# Reading an antibody interface with LasR, swap by swap

The starting design is an antibody Fv that sits across helices and adjoining loops of LasR, a transcriptional activator from Pseudomonas. Every structure and binding change here is computed, and none has been checked by experiment.

Target sequence: MNLQRRQTPDVNADQPIHLTPREREVLLWCAYGKTSWEIGQIVGCKESTVNFHVSNILRKFAVNTRVAAVIKAIRYGMLNNQ

Starting design: VH: QVQLVQSGAEVKKPGSSVKVSCKASGYNFNTHHISWVRQAPGQGLEYLGYILPIVDSTNYNEKFKGRVTITADKSTSTAYMELSSLRSEDTAVYYCARSSFINGLYTPLAVWGQGTMVTVSS VL: DVVMTQSPLSLPVTLGQPASISCRSSQSLVDSDGVNLLNWFQQRPGQSPRRLIYRASNRDSGVPDRFSGSGSGTDFTLKISRVEAEDVGVYYCMQHVQMPYTFGQGTKLEIK

Numbering runs sequentially along each chain, not by an antibody scheme. Heavy CDR-H2 lies along the target helix bearing Glu25, Leu28 and Trp29, while CDR-H3 reaches target Lys34 and Ile42. The light chain meets target Trp37, Gln41 and Gly44. Each mutant is compared with the parent sequence, meaning the best design so far.

## Light M99N

Q: Could light M99N boost affinity for LasR?

A: No, predicted binding falls sharply. Light Met99 rests against target Gly44, and their backbones share a hydrogen bond. Asparagine could offer the same backbone bond, so the loss may lie in side-chain packing, though the mutant has no reliable pose to show it.

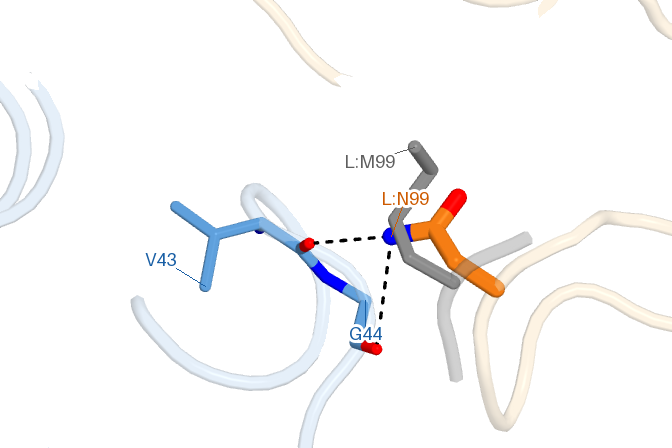
Light M99N beside target Val43 and Gly44, with the old side chain gray, the new one orange and target residues blue. The close-ups each come from a single predicted structure, whose polar contacts are dashed; a bond that most other predictions lack is treated as absent in the text.

## Heavy Y50H

Q: How does heavy Y50H compare with the parent sequence?

A: It is predicted to do far worse. Heavy Tyr50 both presses against target Glu25 and hydrogen-bonds to it. The mutant cannot be placed with confidence, but histidine is plausibly too short to replace the tyrosine hydroxyl.

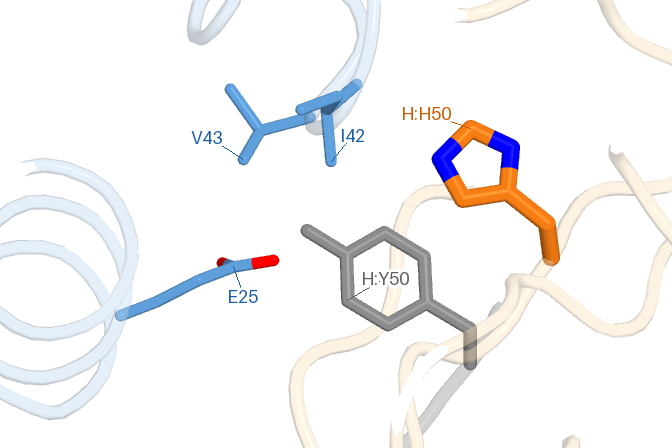
Heavy Y50H near target Glu25, Ile42 and Val43.

## Heavy L52T

Q: Is heavy L52T beneficial, detrimental or neutral?

A: Strongly detrimental, by prediction. Heavy Leu52 nestles among target Glu25, Leu28 and Trp29. Smaller, more polar threonine probably covers this largely greasy patch poorly, although its own contacts are uncertain.

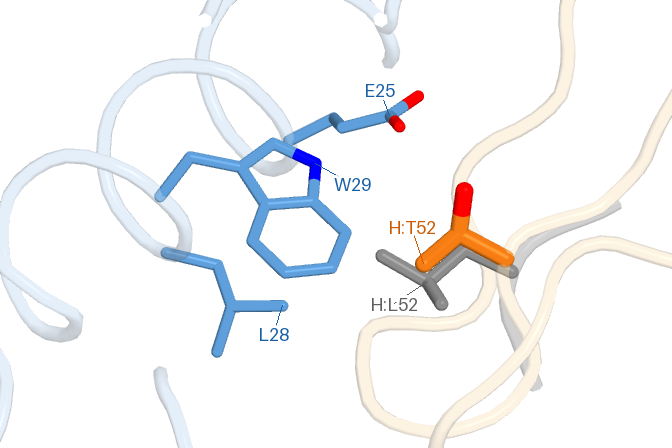
Heavy L52T laid onto the parent's pose, with target Glu25, Leu28 and Trp29.

## Heavy Y50H + V55M

Q: Is heavy Y50H + V55M likely to gain or lose affinity?

A: It is expected to lose a great deal. Besides removing the tyrosine at target Glu25, it replaces heavy Val55, which touches target Leu28 and Leu79 and bonds through its backbone to Arg24. No dependable pose emerges. Y50H is already very costly alone, so methionine's effect cannot be read.

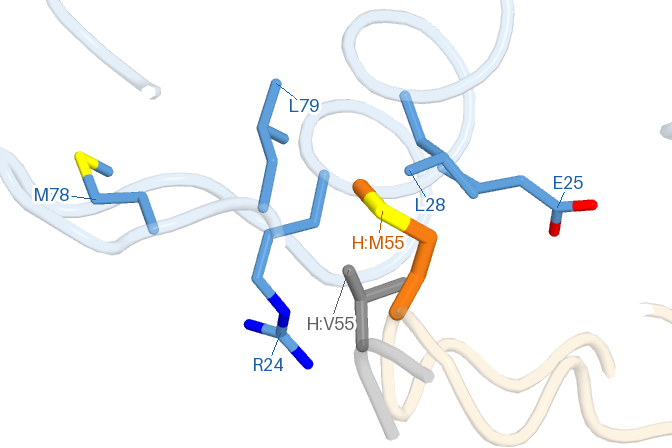
Heavy V55M laid onto the parent's pose, with target Arg24, Leu28 and Leu79.

## Heavy G104D

Q: What is heavy G104D likely to do to binding?

A: Diminish it greatly, the model predicts. The backbone of heavy Gly104 hydrogen-bonds to target Lys34. Aspartate might seem a natural partner for lysine, yet the mutant finds no convincing placement. The loop may need glycine's small size or flexibility.

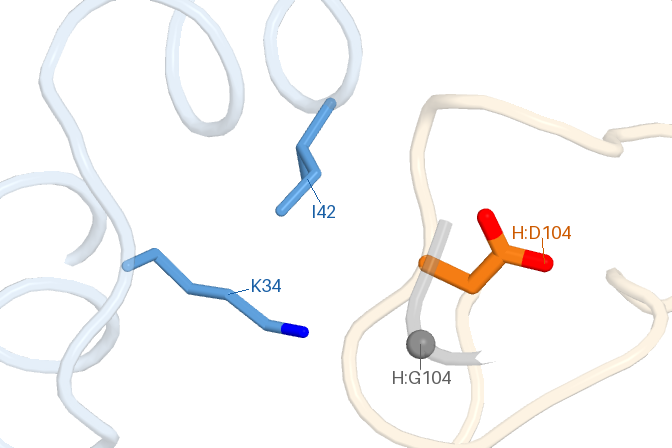
Heavy G104D laid onto the parent's pose, with target Lys34 and Ile42.

## Heavy D56S

Q: In the model, does heavy D56S tighten or loosen the complex?

A: Neither; modelled binding is about level. Heavy Asp56 only grazes target Arg24, and serine only grazes Asn81, which may be why the swap matters little. Heavy Lys74 picks up a contact with target Gln82, but the parent sequence stays.

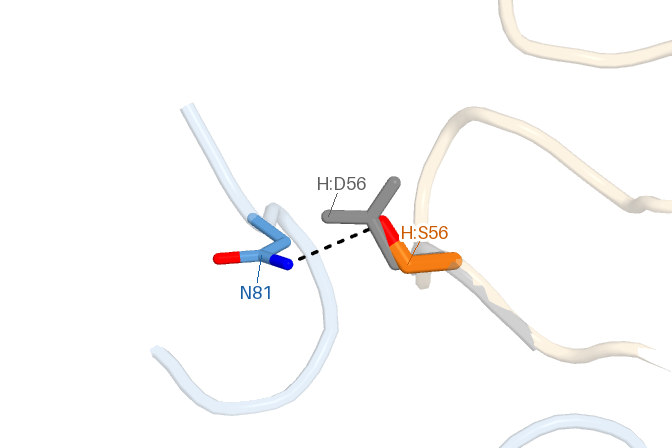
Heavy D56S near target Asn81.

## Heavy I54Y + light V97Q

Q: Could heavy I54Y + light V97Q strengthen binding?

A: No, predicted binding stays about the same, though the pose changes. Heavy Ile54 lies against target Leu28, whereas tyrosine meets His18. Light Val97 skims target Gly44 and Cys45, whereas glutamine skims Arg75. A tie in a different pose does not show that either swap suits the original site, and neither is kept.

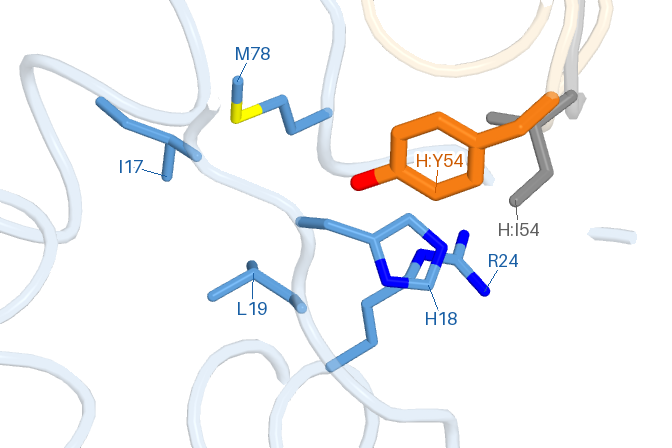
Heavy I54Y near target Ile17, His18 and Leu19, with the old binder laid onto the new pose.

## Light L37N

Q: How does light L37N fare against the parent sequence?

A: It is predicted to underperform. Light Leu37 leans on target Gln41, a reminder that polar residues also offer carbon surface for packing. Asparagine may fit that surface less well, but there is no trustworthy pose to check.

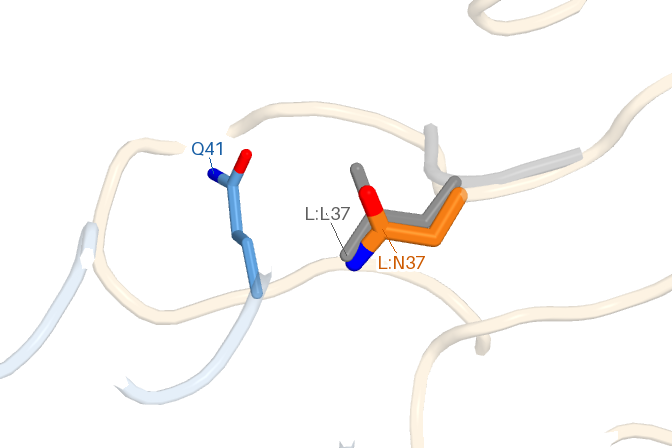
Light L37N laid onto the parent's pose, with target Gln41.

## Heavy S57D

Q: Which label fits heavy S57D: beneficial, detrimental or neutral?

A: Detrimental, by a wide computed margin. Heavy Ser57 hydrogen-bonds to the backbone of target Pro21. The mutant's placement is unresolved, but charged aspartate cannot donate that bond and may be too large for the spot.

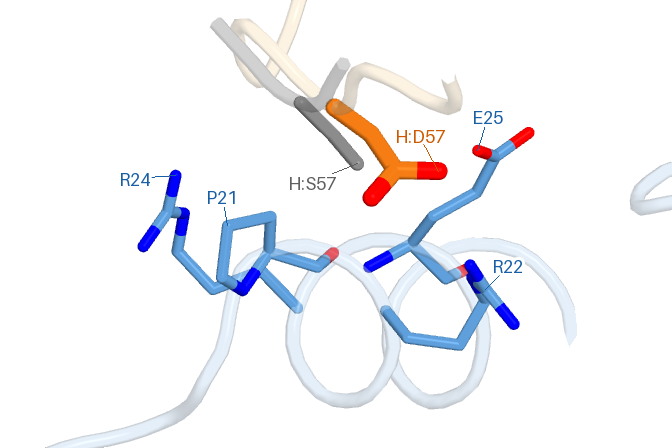
Heavy S57D laid onto the parent's pose, with target Pro21, Arg22, Arg24 and Glu25.

## Heavy Y106W

Q: Should heavy Y106W gain or lose affinity?

A: A large loss is predicted. Heavy Tyr106 lies over target Gln41 and Ile42. Tryptophan is also aromatic but yields no reliable pose, perhaps because its wider ring system does not fit.

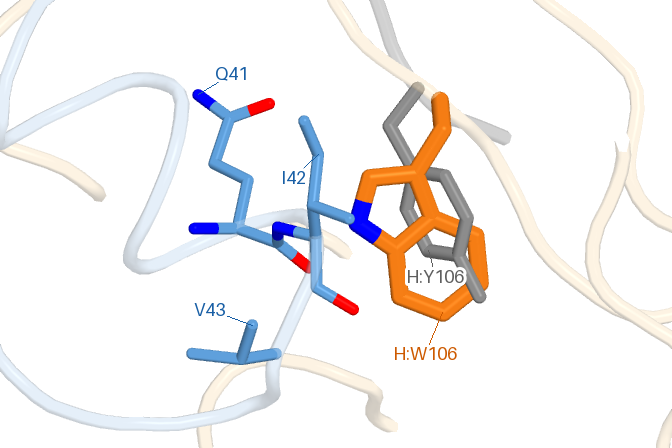
Heavy Y106W laid onto the parent's pose, with target Gln41, Ile42 and Val43.

## Heavy V55I + light M99F

Q: What might heavy V55I + light M99F do to binding?

A: It is expected to diminish it. Heavy Val55 sits against target Leu28 and Leu79, and light Met99 against Gly44. Both swaps add hydrophobic bulk, so crowding is possible. The mutant's contacts are uncertain, and neither swap is tested alone.

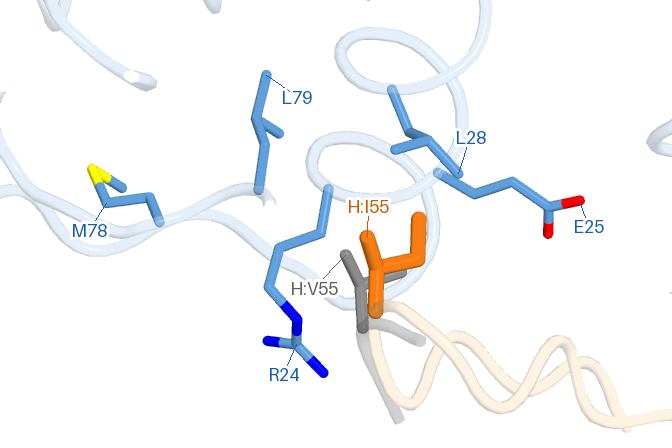
Heavy V55I laid onto the parent's pose, with target Arg24, Leu28 and Leu79.

## Heavy H33Y + light L37Q

Q: Does heavy H33Y + light L37Q tighten or loosen the modelled complex?

A: The modelled complex loosens greatly. Heavy His33 hydrogen-bonds to target Glu25 and touches Ile42, while light Leu37 contacts Gln41. A larger ring could disturb the first site and a polar amide the second, but the mutant has no clear pose and the two effects cannot be separated.

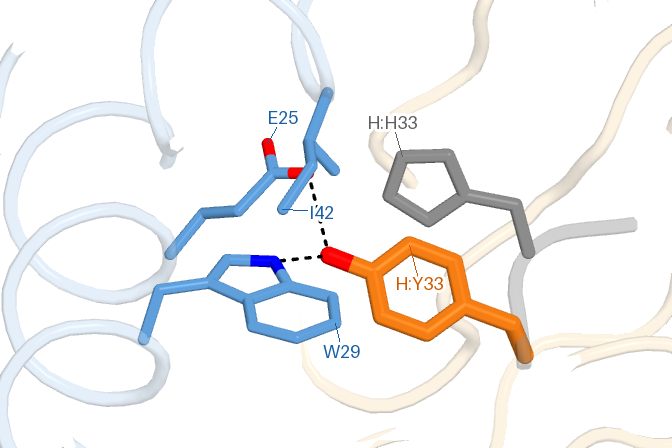
Heavy H33Y near target Glu25, Trp29 and Ile42.

## Light D33M

Q: Could light D33M raise affinity for LasR?

A: Yes, predicted binding improves. Light Asp33 hardly reaches target Trp37, whereas methionine settles against it. An uncharged side chain probably suits the indole ring better than a carboxylate, which prefers water. This mutant becomes the parent sequence.

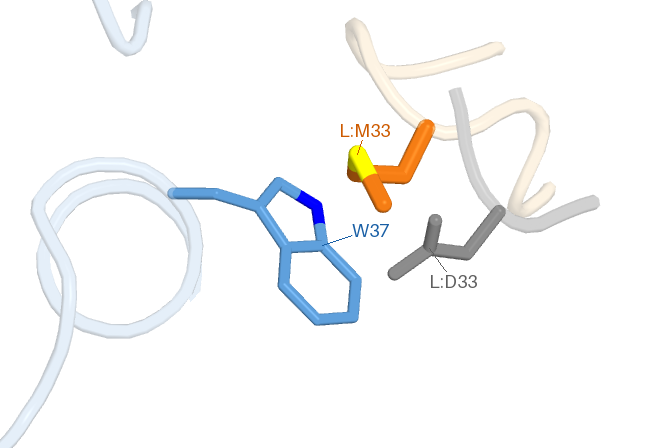
Light D33M beside target Trp37.

## Heavy S57Y

Q: How does heavy S57Y measure up to the parent sequence?

A: It is predicted to fall far short. The swap removes the serine that bonds to the backbone of target Pro21, and no credible pose results. Tyrosine has a hydroxyl too, but much farther out. Together with S57D, this suggests a need for a small hydrogen-bond donor.

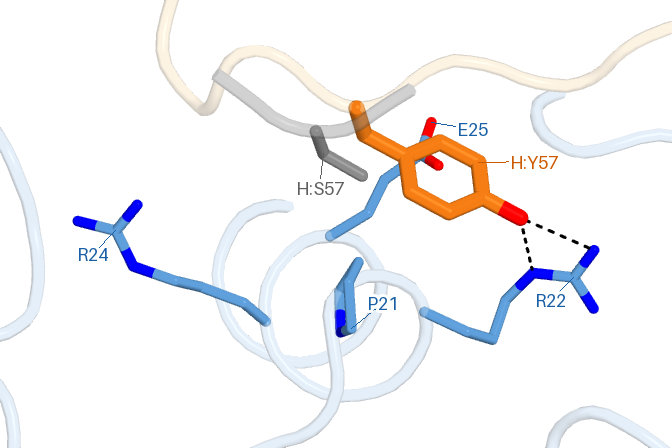
Heavy S57Y near target Pro21, Arg22, Arg24 and Glu25.

## Heavy T31M

Q: Would heavy T31M be beneficial, detrimental or neutral?

A: Beneficial, by prediction. Heavy Thr31 only brushes target Trp29 and Tyr32, while methionine packs against both. Its longer, flexible, nonpolar side chain seems to close the gap to these rings. The swap joins light D33M in the parent sequence.

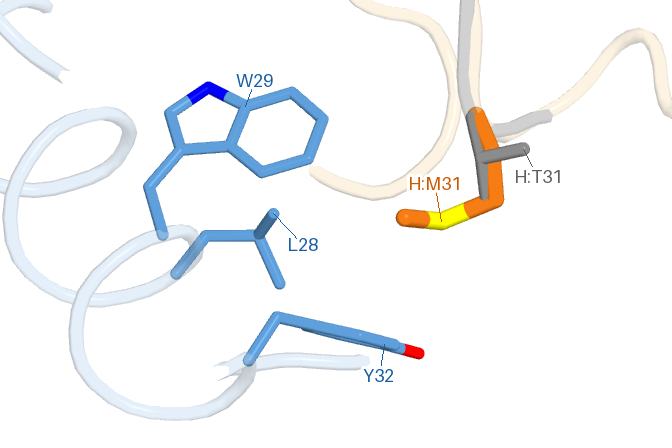
Heavy T31M near target Leu28, Trp29 and Tyr32.

## Heavy T58L + light L37M

Q: Is heavy T58L + light L37M likely to gain or lose affinity?

A: It is expected to lose affinity. Heavy Thr58 scarcely meets target Pro21, whereas leucine bonds through its backbone to Arg22. Light Met37 keeps the contact with target Gln41.

Elsewhere, heavy Tyr50, Ile54 and Val55 gain contacts with target Arg22, Asn80 and Arg24, respectively. However, heavy Leu52 and Val55 both leave target Leu28, and heavy Asp56 loses a backbone bond that it makes to Arg24 in the current parent. These losses may outweigh the gains, though neither swap can be singled out.

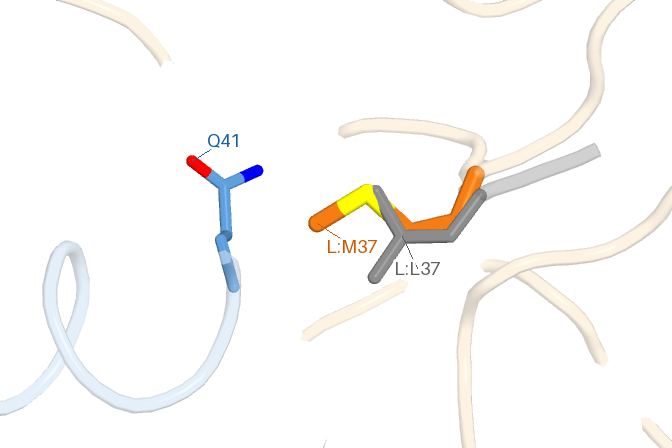
Light L37M beside target Gln41.

## Heavy G104V

Q: What is heavy G104V likely to do to binding?

A: Weaken it severely, according to the prediction. Valine keeps glycine's backbone bond to target Lys34, but contacts shift in CDR-H2. Heavy Ser57 gains packing and a hydrogen bond with target Glu25, while heavy Leu52, Val55 and Asp56 lose their hold on target Leu28, Leu79 and Arg24, respectively. As with G104D, adding a side chain here may unsettle how the antibody sits.

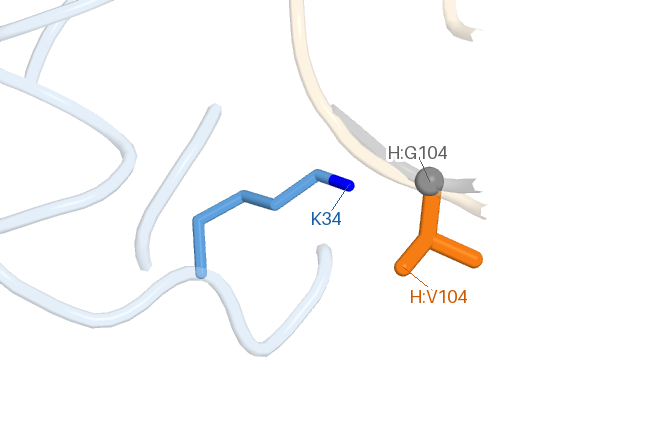
Heavy G104V beside target Lys34.

## Light M33N + Y101Q

Q: In the model, does light M33N + Y101Q tighten or loosen the complex?

A: It tightens the modelled complex, and both swaps are kept. Light Asn33 lies against target Trp37 as methionine does, so that contact does not require a greasy residue. Light Tyr101 touches target Gly44, whereas glutamine makes no lasting contact.

These local changes do not explain the gain. It may come from added packing of heavy Phe101 on target Lys34, heavy Leu105 on Glu38 and light Met99 on Gly44. Neither swap can take the credit alone.

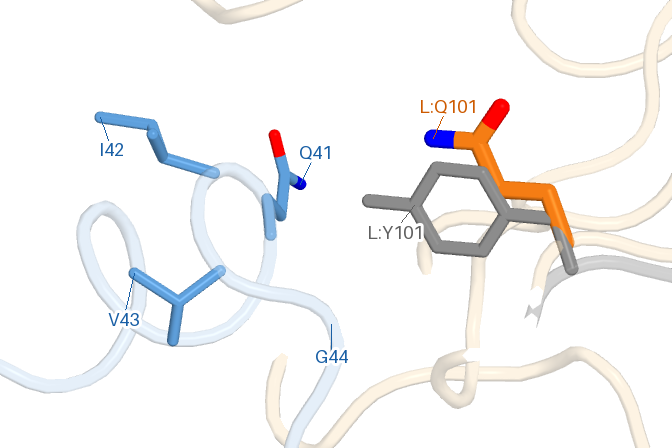
Light Y101Q near target Gln41, Ile42, Val43 and Gly44.

## The resulting design

The best design overall carries heavy T31M + light D33N + light Y101Q, and is predicted to bind far better than the start, with a confidently modelled interface.

Final design: VH: QVQLVQSGAEVKKPGSSVKVSCKASGYNFNMHHISWVRQAPGQGLEYLGYILPIVDSTNYNEKFKGRVTITADKSTSTAYMELSSLRSEDTAVYYCARSSFINGLYTPLAVWGQGTMVTVSS VL: DVVMTQSPLSLPVTLGQPASISCRSSQSLVDSNGVNLLNWFQQRPGQSPRRLIYRASNRDSGVPDRFSGSGSGTDFTLKISRVEAEDVGVYYCMQHVQMPQTFGQGTKLEIK

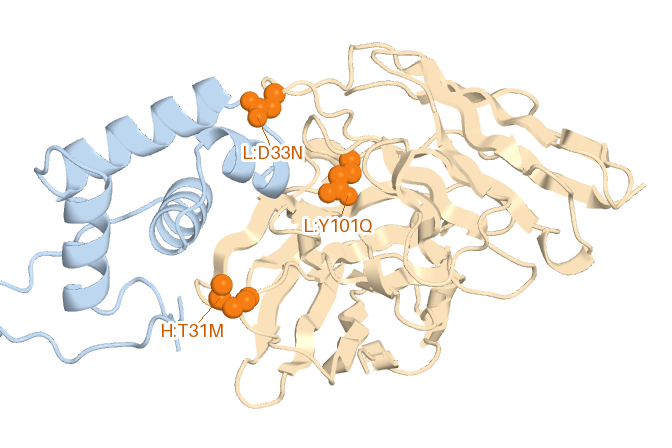
The whole final complex, with LasR pale blue, the antibody pale orange and side chains that differ from the start as orange spheres.

## What LasR wants from a binder

The predictions favor hydrogen bonds to target Glu25 from heavy His33 and Tyr50, flanked by aliphatic heavy Leu52, Ile54 and Val55 around target Leu28. They favor a small donor, serine, at heavy 57 and glycine at heavy 104. Heavy Phe101, Leu105 and Tyr106, with light Leu37 and Met99, supply packing from target Trp29 to Gly44, and light Asp31 hydrogen-bonds to Gln41.

The target's aromatic rings appear to reward closer cover: methionine at heavy 31 for Trp29 and Tyr32, and an uncharged residue at light 33 for Trp37. Light 101 need not be aromatic, at least alongside light Asn33.

The predictions argue against shortening heavy Tyr50 or Leu52, enlarging heavy Ser57, Gly104 or Tyr106, and putting asparagine at light 37 or 99. They also disfavor mutants that keep a local contact but pull heavy Leu52 away from target Leu28.